The target is the bacterial thiamine biosynthesis protein ThiS, with this sequence: MEIQVNGKKMELEQAVTLEELVTMLKYDKRQIAAEVNLEIIEKDKYTEVMLKEGDVVEIVSFMGGGSL

Our starting binder is this nanobody, numbered sequentially along its chain: QVQLQESGGGLVQAGGSLRLSCTTSGFTRSIAAVSWFRQAPGEEREFVGAILKIDGSTDYADSVKGRFTISRDNAKNTFYLQMNSLKTEDTAVYYCAARVFGRSLGAYLDPADYWGQGTQVTVSS

Backbone model:
């Protein structure tokens, strides 16, 4: 299945939760906020949001990529 | 026009307290988080802490945990940094910064989308 993450297409072999996606992309959950299809998702709901074909995910970090 | 305006900086004795304010205006996209950073002369900018807009959850750098608290007042579009038990090594220019959804696509060089101009905090012994 195909989703968009931060404006880029991403192919997944199987459906994943938002929690699983965040882990796959190696984000620190404490340092991010996420939006799925223009809806901001609370951190305690990441395990309940199952991503589906064509979903648009935005994940932002407020620590940035500031490590070299 | 998006703006972040810090206020409340100044001179304070070690062991003292100071509260910084960050007033936000002009945002057309949802704010995801507001962060505080600081930079002393000749040093790299250092993360201090952040608060998520949606639920108010916070995270802090180890160097300020237990001494600094971030809060928000949604009615005033203002975020606060309460600094207690100040040390001389806390002397820096403090910046508030905002991360928004829908802006940072493919660009990870900056830790935030919008920055304030900074406010000086000086802690004297």

Every structure here is a prediction, and every change in binding is computed from it rather than measured.

We begin with a variant carrying two changes to the binder, Ile54Phe in CDR2 and Phe101Arg in CDR3. It scores below the starting design. One change trades a branched aliphatic side chain for an aromatic ring, and the other gives up a ring for a long, positively charged side chain. Neither nanobody can be placed on ThiS with any confidence, so we have no contacts to explain the result, and we cannot say which change is responsible. The starting design remains the incumbent, meaning the best design so far and the one we build on.

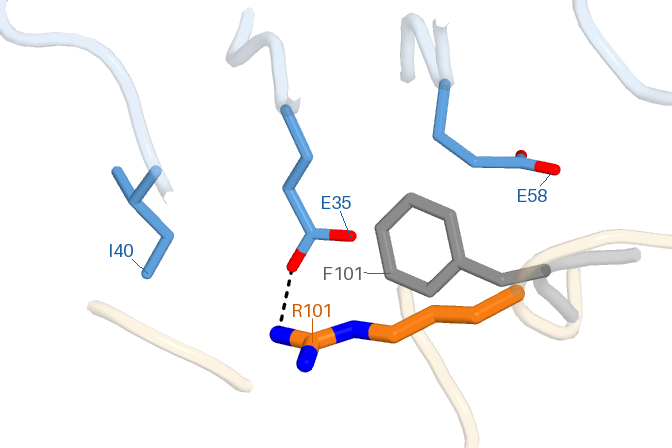
Phe101Arg, with the old binder laid onto the new pose, showing the old side chain in gray, the new one in orange, and target residues Glu35, Ile40 and Glu58 in blue. The close-ups each come from a single predicted structure, whose polar contacts are dashed; the text counts only contacts that most of the models share.

Now take Ala33Leu, in CDR1. This change is predicted to strengthen binding greatly. With alanine, the nanobody has no reliable placement. With leucine it acquires one, and the new side chain rests against the target's Val60, on a strand, and Phe62, in the loop just beyond. Both are hydrophobic, so a reasonable reading is that leucine reaches a nonpolar surface that alanine's methyl group is too short to cover. The variant becomes the incumbent.

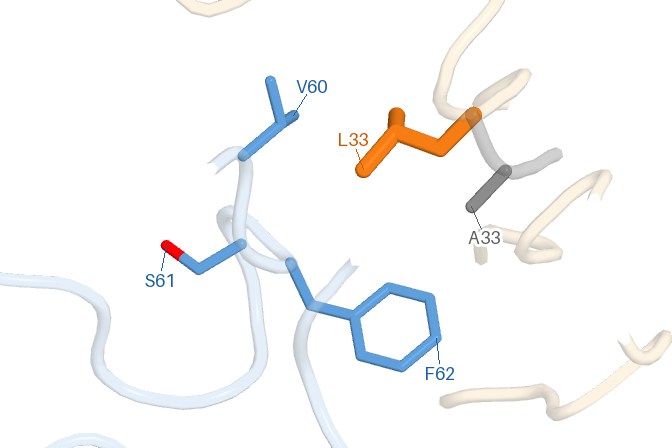
Ala33Leu in the binder, beside the target's Val60, Ser61 and Phe62.

On that background we have Asp59Gln in CDR2, together with Gly102Asn in CDR3. Predicted binding is essentially unchanged. The glutamine lies against the target's Phe62, as the aspartate does. At binder position 102, glycine only grazes the target's Glu58, whereas asparagine forms a backbone hydrogen bond with it. A new hydrogen bond need not bring a net gain, perhaps because polar groups must give up water to form it, although the two changes could also be offsetting each other. We keep neither.

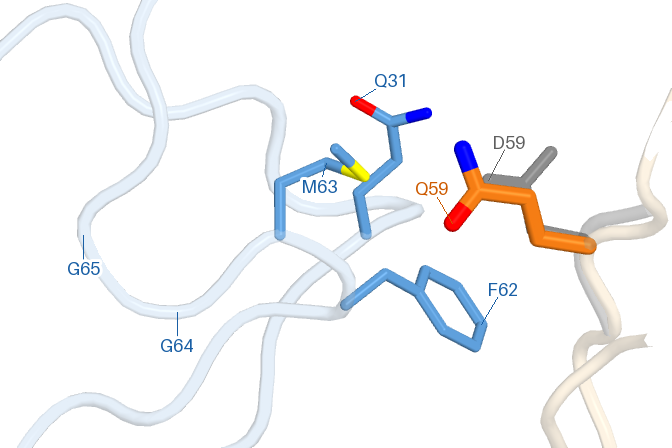
Asp59Gln, with target residues Gln31, Phe62, Met63, Gly64 and Gly65.

Staying at that CDR2 position, consider Asp59Phe alone. It is predicted to impair binding severely. The aspartate sits against the target's Phe62, and you might expect a second aromatic ring to make a good partner there. Instead, the nanobody no longer has a dependable position on ThiS. The rigid ring may be too bulky for this spot, but without a trustworthy structure that is only a guess. The incumbent keeps Asp59.

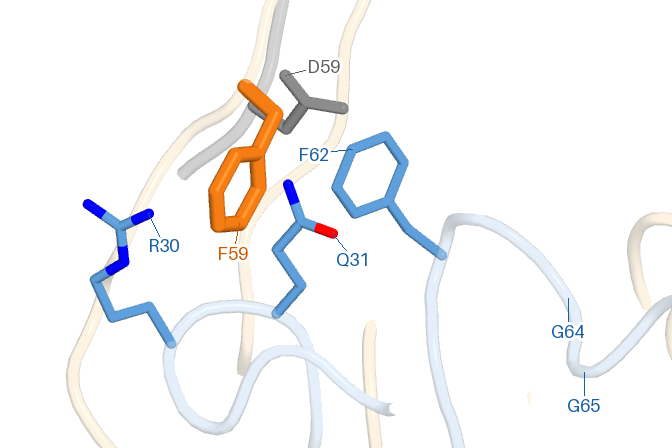
Asp59Phe, shown with Arg30, Gln31, Phe62, Gly64 and Gly65 of the target.

Also in CDR2 is Ile51Trp, and this variant scores far below the incumbent. The isoleucine makes only glancing contact with the target's Phe62, and with tryptophan the arrangement of the whole complex becomes uncertain. In nanobodies this isoleucine usually points into the domain's own core, so a much larger side chain could distort the binding surface from beneath. We leave Ile51 in place.

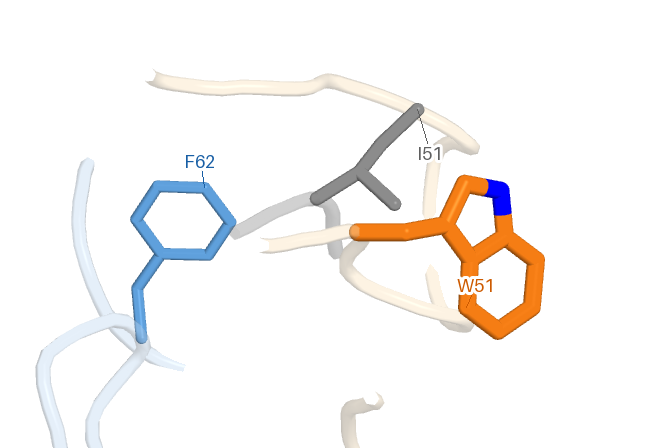
The binder's Ile51Trp change and the target's Phe62.

What about Ile54Tyr, further along the same loop? It scores about level with the incumbent. Isoleucine leans on the target's Ile40, and tyrosine does the same, picking up no other partner with its ring or hydroxyl group. This position apparently has room for an aromatic side chain, while isoleucine already supplies the nonpolar contact on offer. Ile54 stays.

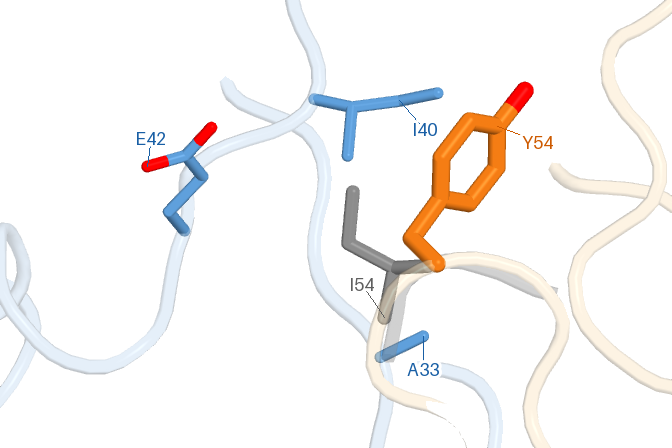
Ile54Tyr, alongside target residues Ala33, Ile40 and Glu42.

We move to CDR3 for Tyr108Asp and Pro111Asp. Together they are predicted to weaken binding. Neither position has a consistent contact with ThiS before or after, so the contacts do not explain the loss. Adding two negative charges may be unfavorable near a target that is acidic overall, or removing the proline may loosen the loop. Both changes are dropped.

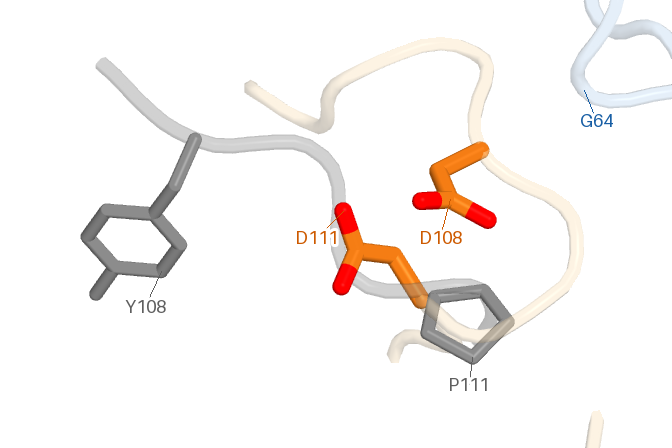
Tyr108Asp and Pro111Asp, with the old binder laid onto the new pose and the target's Gly64 drawn.

The next variant, also in CDR3, combines Leu105His with Tyr108Pro. Predicted binding is improved. Leu105 has no lasting contact with the target, but histidine settles against the target's Asn6 and forms a hydrogen bond with its Glu58. That suits the chemistry, since an imidazole ring can both pack and donate a hydrogen bond to a carboxylate, which leucine cannot do. Position 108 still has no regular partner, though proline might restrict the shape of the loop. Over in CDR1, the binder's Arg29 also gains a salt bridge to the target's Glu35. The histidine offers the most visible explanation, but we cannot divide the credit. Both changes join Leu33 in the new incumbent.

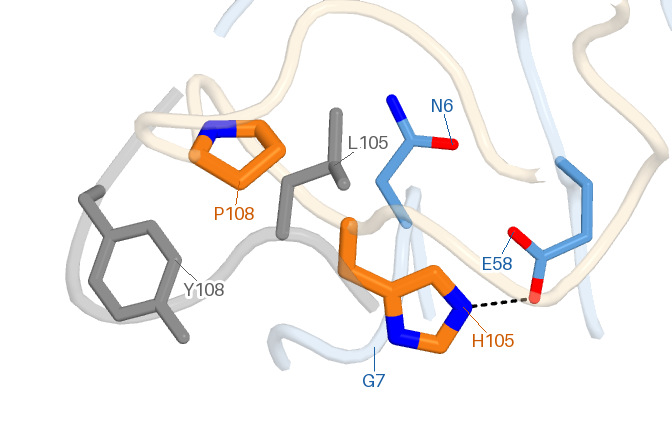
Leu105His and Tyr108Pro, with Asn6, Gly7 and Glu58 of the target.

Now Asp59Phe in CDR2 is paired with Pro111Met in CDR3. By the score, this variant is far inferior. Where aspartate touches the target's Phe62, phenylalanine reaches its Arg30 and Gln31 as well. Elsewhere, the binder's Phe47 meets the target's Phe62, and the binder's Ile54 meets the target's Glu42. Against that, Pro111 rests on the target's Met63, and its replacement holds no stable contact. So a longer list of contacts can accompany a much poorer prediction. Phenylalanine at 59 is suspect, given its result alone, but losing the proline may contribute too. The incumbent stands.

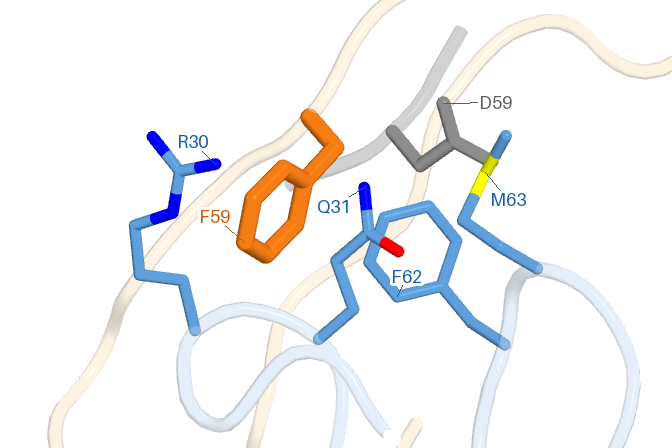
Asp59Phe, among target residues Arg30, Gln31, Phe62 and Met63.

Then comes Asp59Leu, along with Arg99Leu in CDR3. Predicted binding is sharply reduced. The partners stay the same, with binder position 59 on the target's Phe62 and position 99 on its Val60, so the contacts leave this drop unexplained. Keep in mind that arginine offers both a long stalk for packing and a polar tip, and leucine can imitate only the stalk. That might matter here, but this pair alone cannot tell us. The variant is set aside.

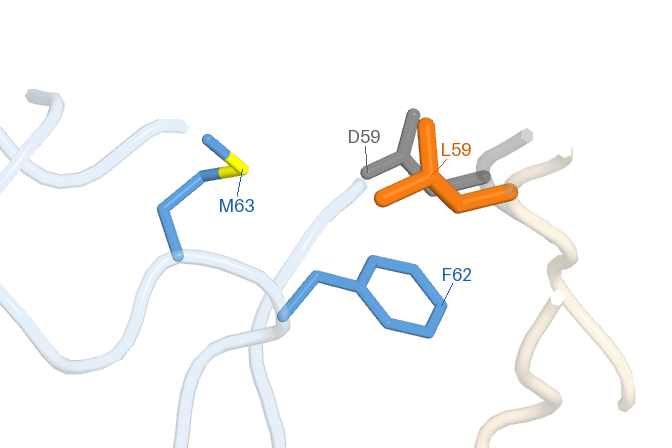
Asp59Leu, next to the target's Phe62 and Met63.

Suppose Asp59Leu comes with Ser57Val, its neighbor in CDR2. This combination is predicted to improve binding. Ser57 merely brushes the target's Arg30, Lys43 and Phe62, whereas valine packs against Phe62. Leucine at 59 maintains the contact that aspartate has with the same ring. The likely benefit is a more hydrophobic surrounding for that phenylalanine, though neither change is tested alone. Since Leu59 is acceptable here, suspicion for the previous variant's loss shifts toward Arg99Leu. We carry Val57 and Leu59 forward in the incumbent.

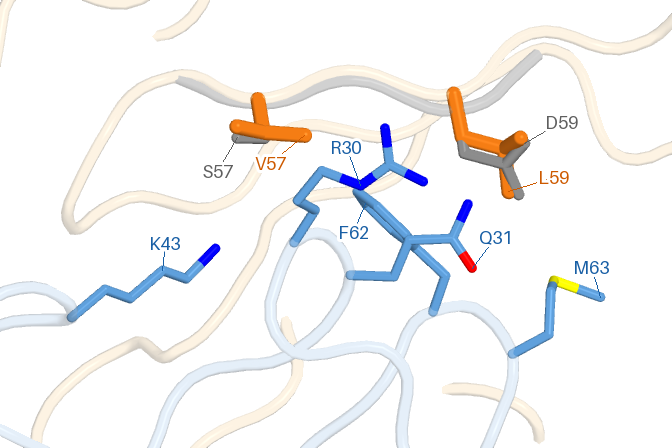
Ser57Val and Asp59Leu, with target residues Arg30, Gln31, Lys43, Phe62 and Met63.

From there, the single change Leu59Lys leaves predicted binding about where it is. Lysine lies against the target's Phe62 just as leucine does, presumably using its methylene groups while the charged end stays in water. Position 59 therefore seems not to require a strictly hydrophobic residue. Glutamine, leucine and lysine all appear in variants that hold level or gain, and the difficulty with phenylalanine may be one of shape. The incumbent retains leucine.

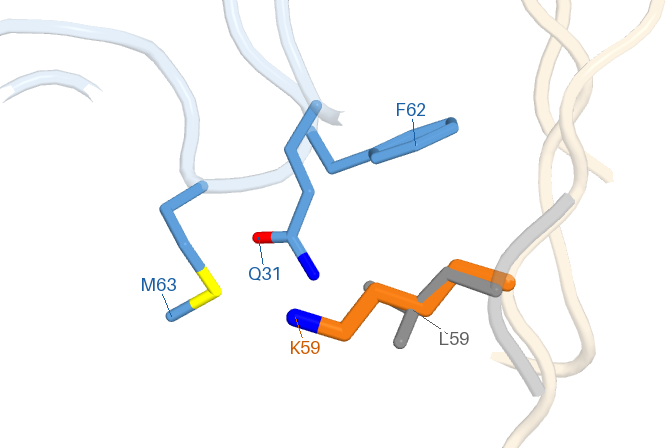
Leu59Lys, shown with the target's Gln31, Phe62 and Met63.

Take Ala50Ile in CDR2 with Pro111Asn in CDR3. The variant is inferior by the score. Isoleucine preserves alanine's contact with the target's Phe62, and the binder's Leu109 now reaches that ring too. Meanwhile, Pro111 has a light touch on the target's Gly65 and Gly66, which asparagine does not sustain. Crowding around the phenylalanine and a less constrained CDR3 are both plausible causes, and we cannot separate them. Neither change is kept.

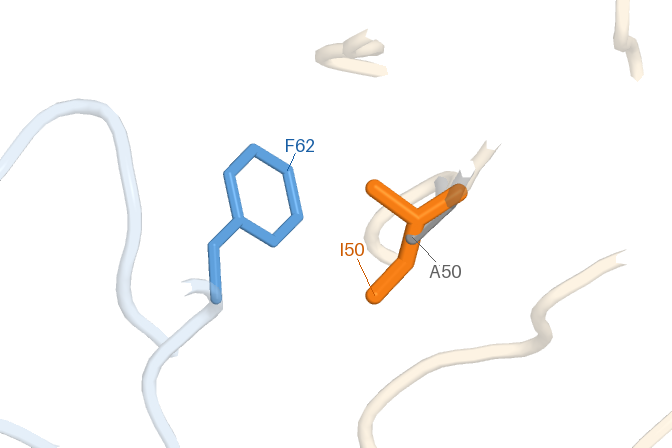
Ala50Ile in the binder, with Phe62 of the target.

At the same CDR2 position we have Ala50Met on its own, which is predicted to weaken binding substantially. Methionine still contacts the target's Phe62, and the binder's Phe47 gains a contact with it. But the binder's Leu33 and Leu52 both lose their hold on that ring, and its Arg99 loses a hydrogen bond to the backbone of the target's Ser61. The inference is that alanine leaves room for Phe62 to sit among the surrounding side chains, and a larger residue displaces it. That would also fit the isoleucine variant. Ala50 remains.

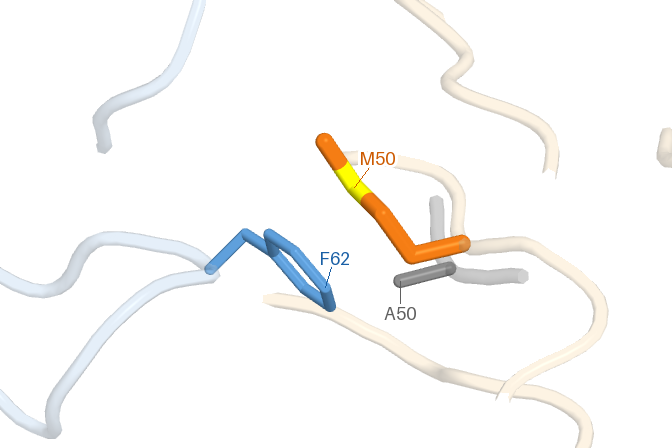
Ala50Met, drawn beside target residue Phe62.

Back in CDR3, the change is Ala107Gly, and it scores below the incumbent. Alanine only skims the target's Gly65, and glycine has no persistent contact. The more telling losses are elsewhere: the binder's Ser30 comes away from the target's Ile40, its Asp55 stops packing against the target's Lys43, and its His105 loses the hydrogen bond to the target's Glu58. Glycine gives a backbone more freedom, so a looser CDR3 may alter how all three loops sit. We keep the alanine.

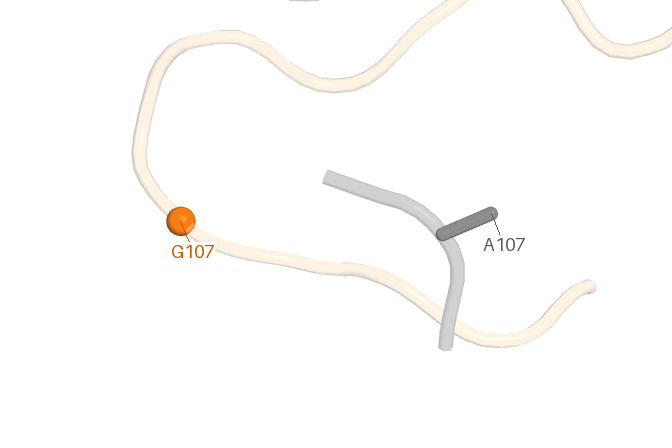
Ala107Gly, with the old binder laid onto the new pose and no target residue near enough to draw.

Now consider Arg29Tyr in CDR1 with Asp55Ser in CDR2. The pair is predicted to impair binding heavily. In the incumbent, Arg29 forms a salt bridge with Glu35 on a target strand, and Asp55 both packs and forms a salt bridge with Lys43 on a target helix. The replacements are uncharged, and the variant has no convincing placement on ThiS. These charge pairs may help orient the nanobody, although we cannot tell whether one or both are needed. The incumbent is unchanged.

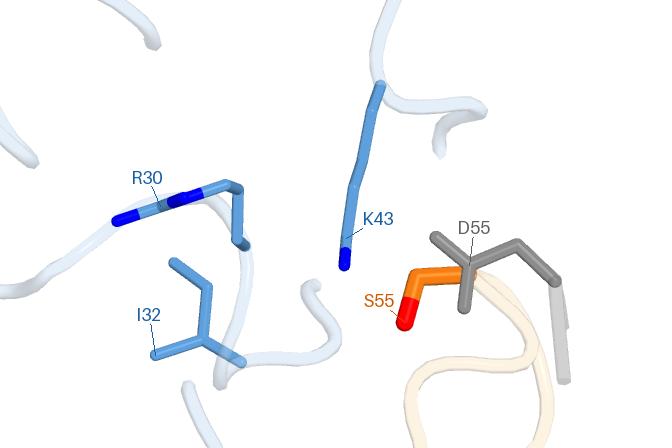
Asp55Ser, with the variant laid onto the earlier design's pose and target residues Arg30, Ile32 and Lys43 drawn.

The best design overall is therefore the one carrying Ala33Leu, Ser57Val, Asp59Leu, Leu105His and Tyr108Pro. It scores far above the starting nanobody, and its interface is predicted with moderate confidence.

Here is its sequence: QVQLQESGGGLVQAGGSLRLSCTTSGFTRSIALVSWFRQAPGEEREFVGAILKIDGVTLYADSVKGRFTISRDNAKNTFYLQMNSLKTEDTAVYYCAARVFGRSHGAPLDPADYWGQGTQVTVSS

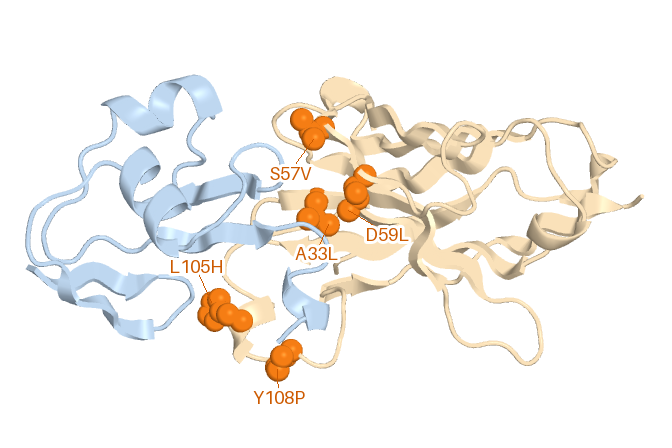
The whole final complex, with the target in pale blue, the binder in pale orange, and side chains that differ from the start as orange spheres.

So what does ThiS want from a binder? The predictions favor hydrophobic cover over its Val60 and Phe62. Leucine at binder position 33 touches both and has the clearest support from a single change. The binder's Ala50, Leu52, Val57 and Leu59 complete the setting for Phe62, with position 50 best kept small and position 59 also accepting lysine. In CDR3, Arg99 lies on the target's Val60 and hydrogen bonds to the backbone of its Ser61, while Phe101 spreads across the target's Ala33, Ala34, Glu35, Ile40, Glu58 and Val60. Variants replacing either of those binder residues score lower, though each carries a second change. Binder position 54 can meet the target's Ile40 with isoleucine or tyrosine.

Around that center, the predictions favor complementary polar groups: arginine at binder position 29 for the target's Glu35, aspartate at 55 for its Lys43, and histidine at 105, which arrives together with Pro108, for its Asn6 and Glu58. They argue against removing both salt bridges, and against methionine at 50, tryptophan at 51 or phenylalanine at 59. They also favor keeping the binder's Ala107 and, less certainly, Pro111, which make little contact with the target but may help hold CDR3 in shape.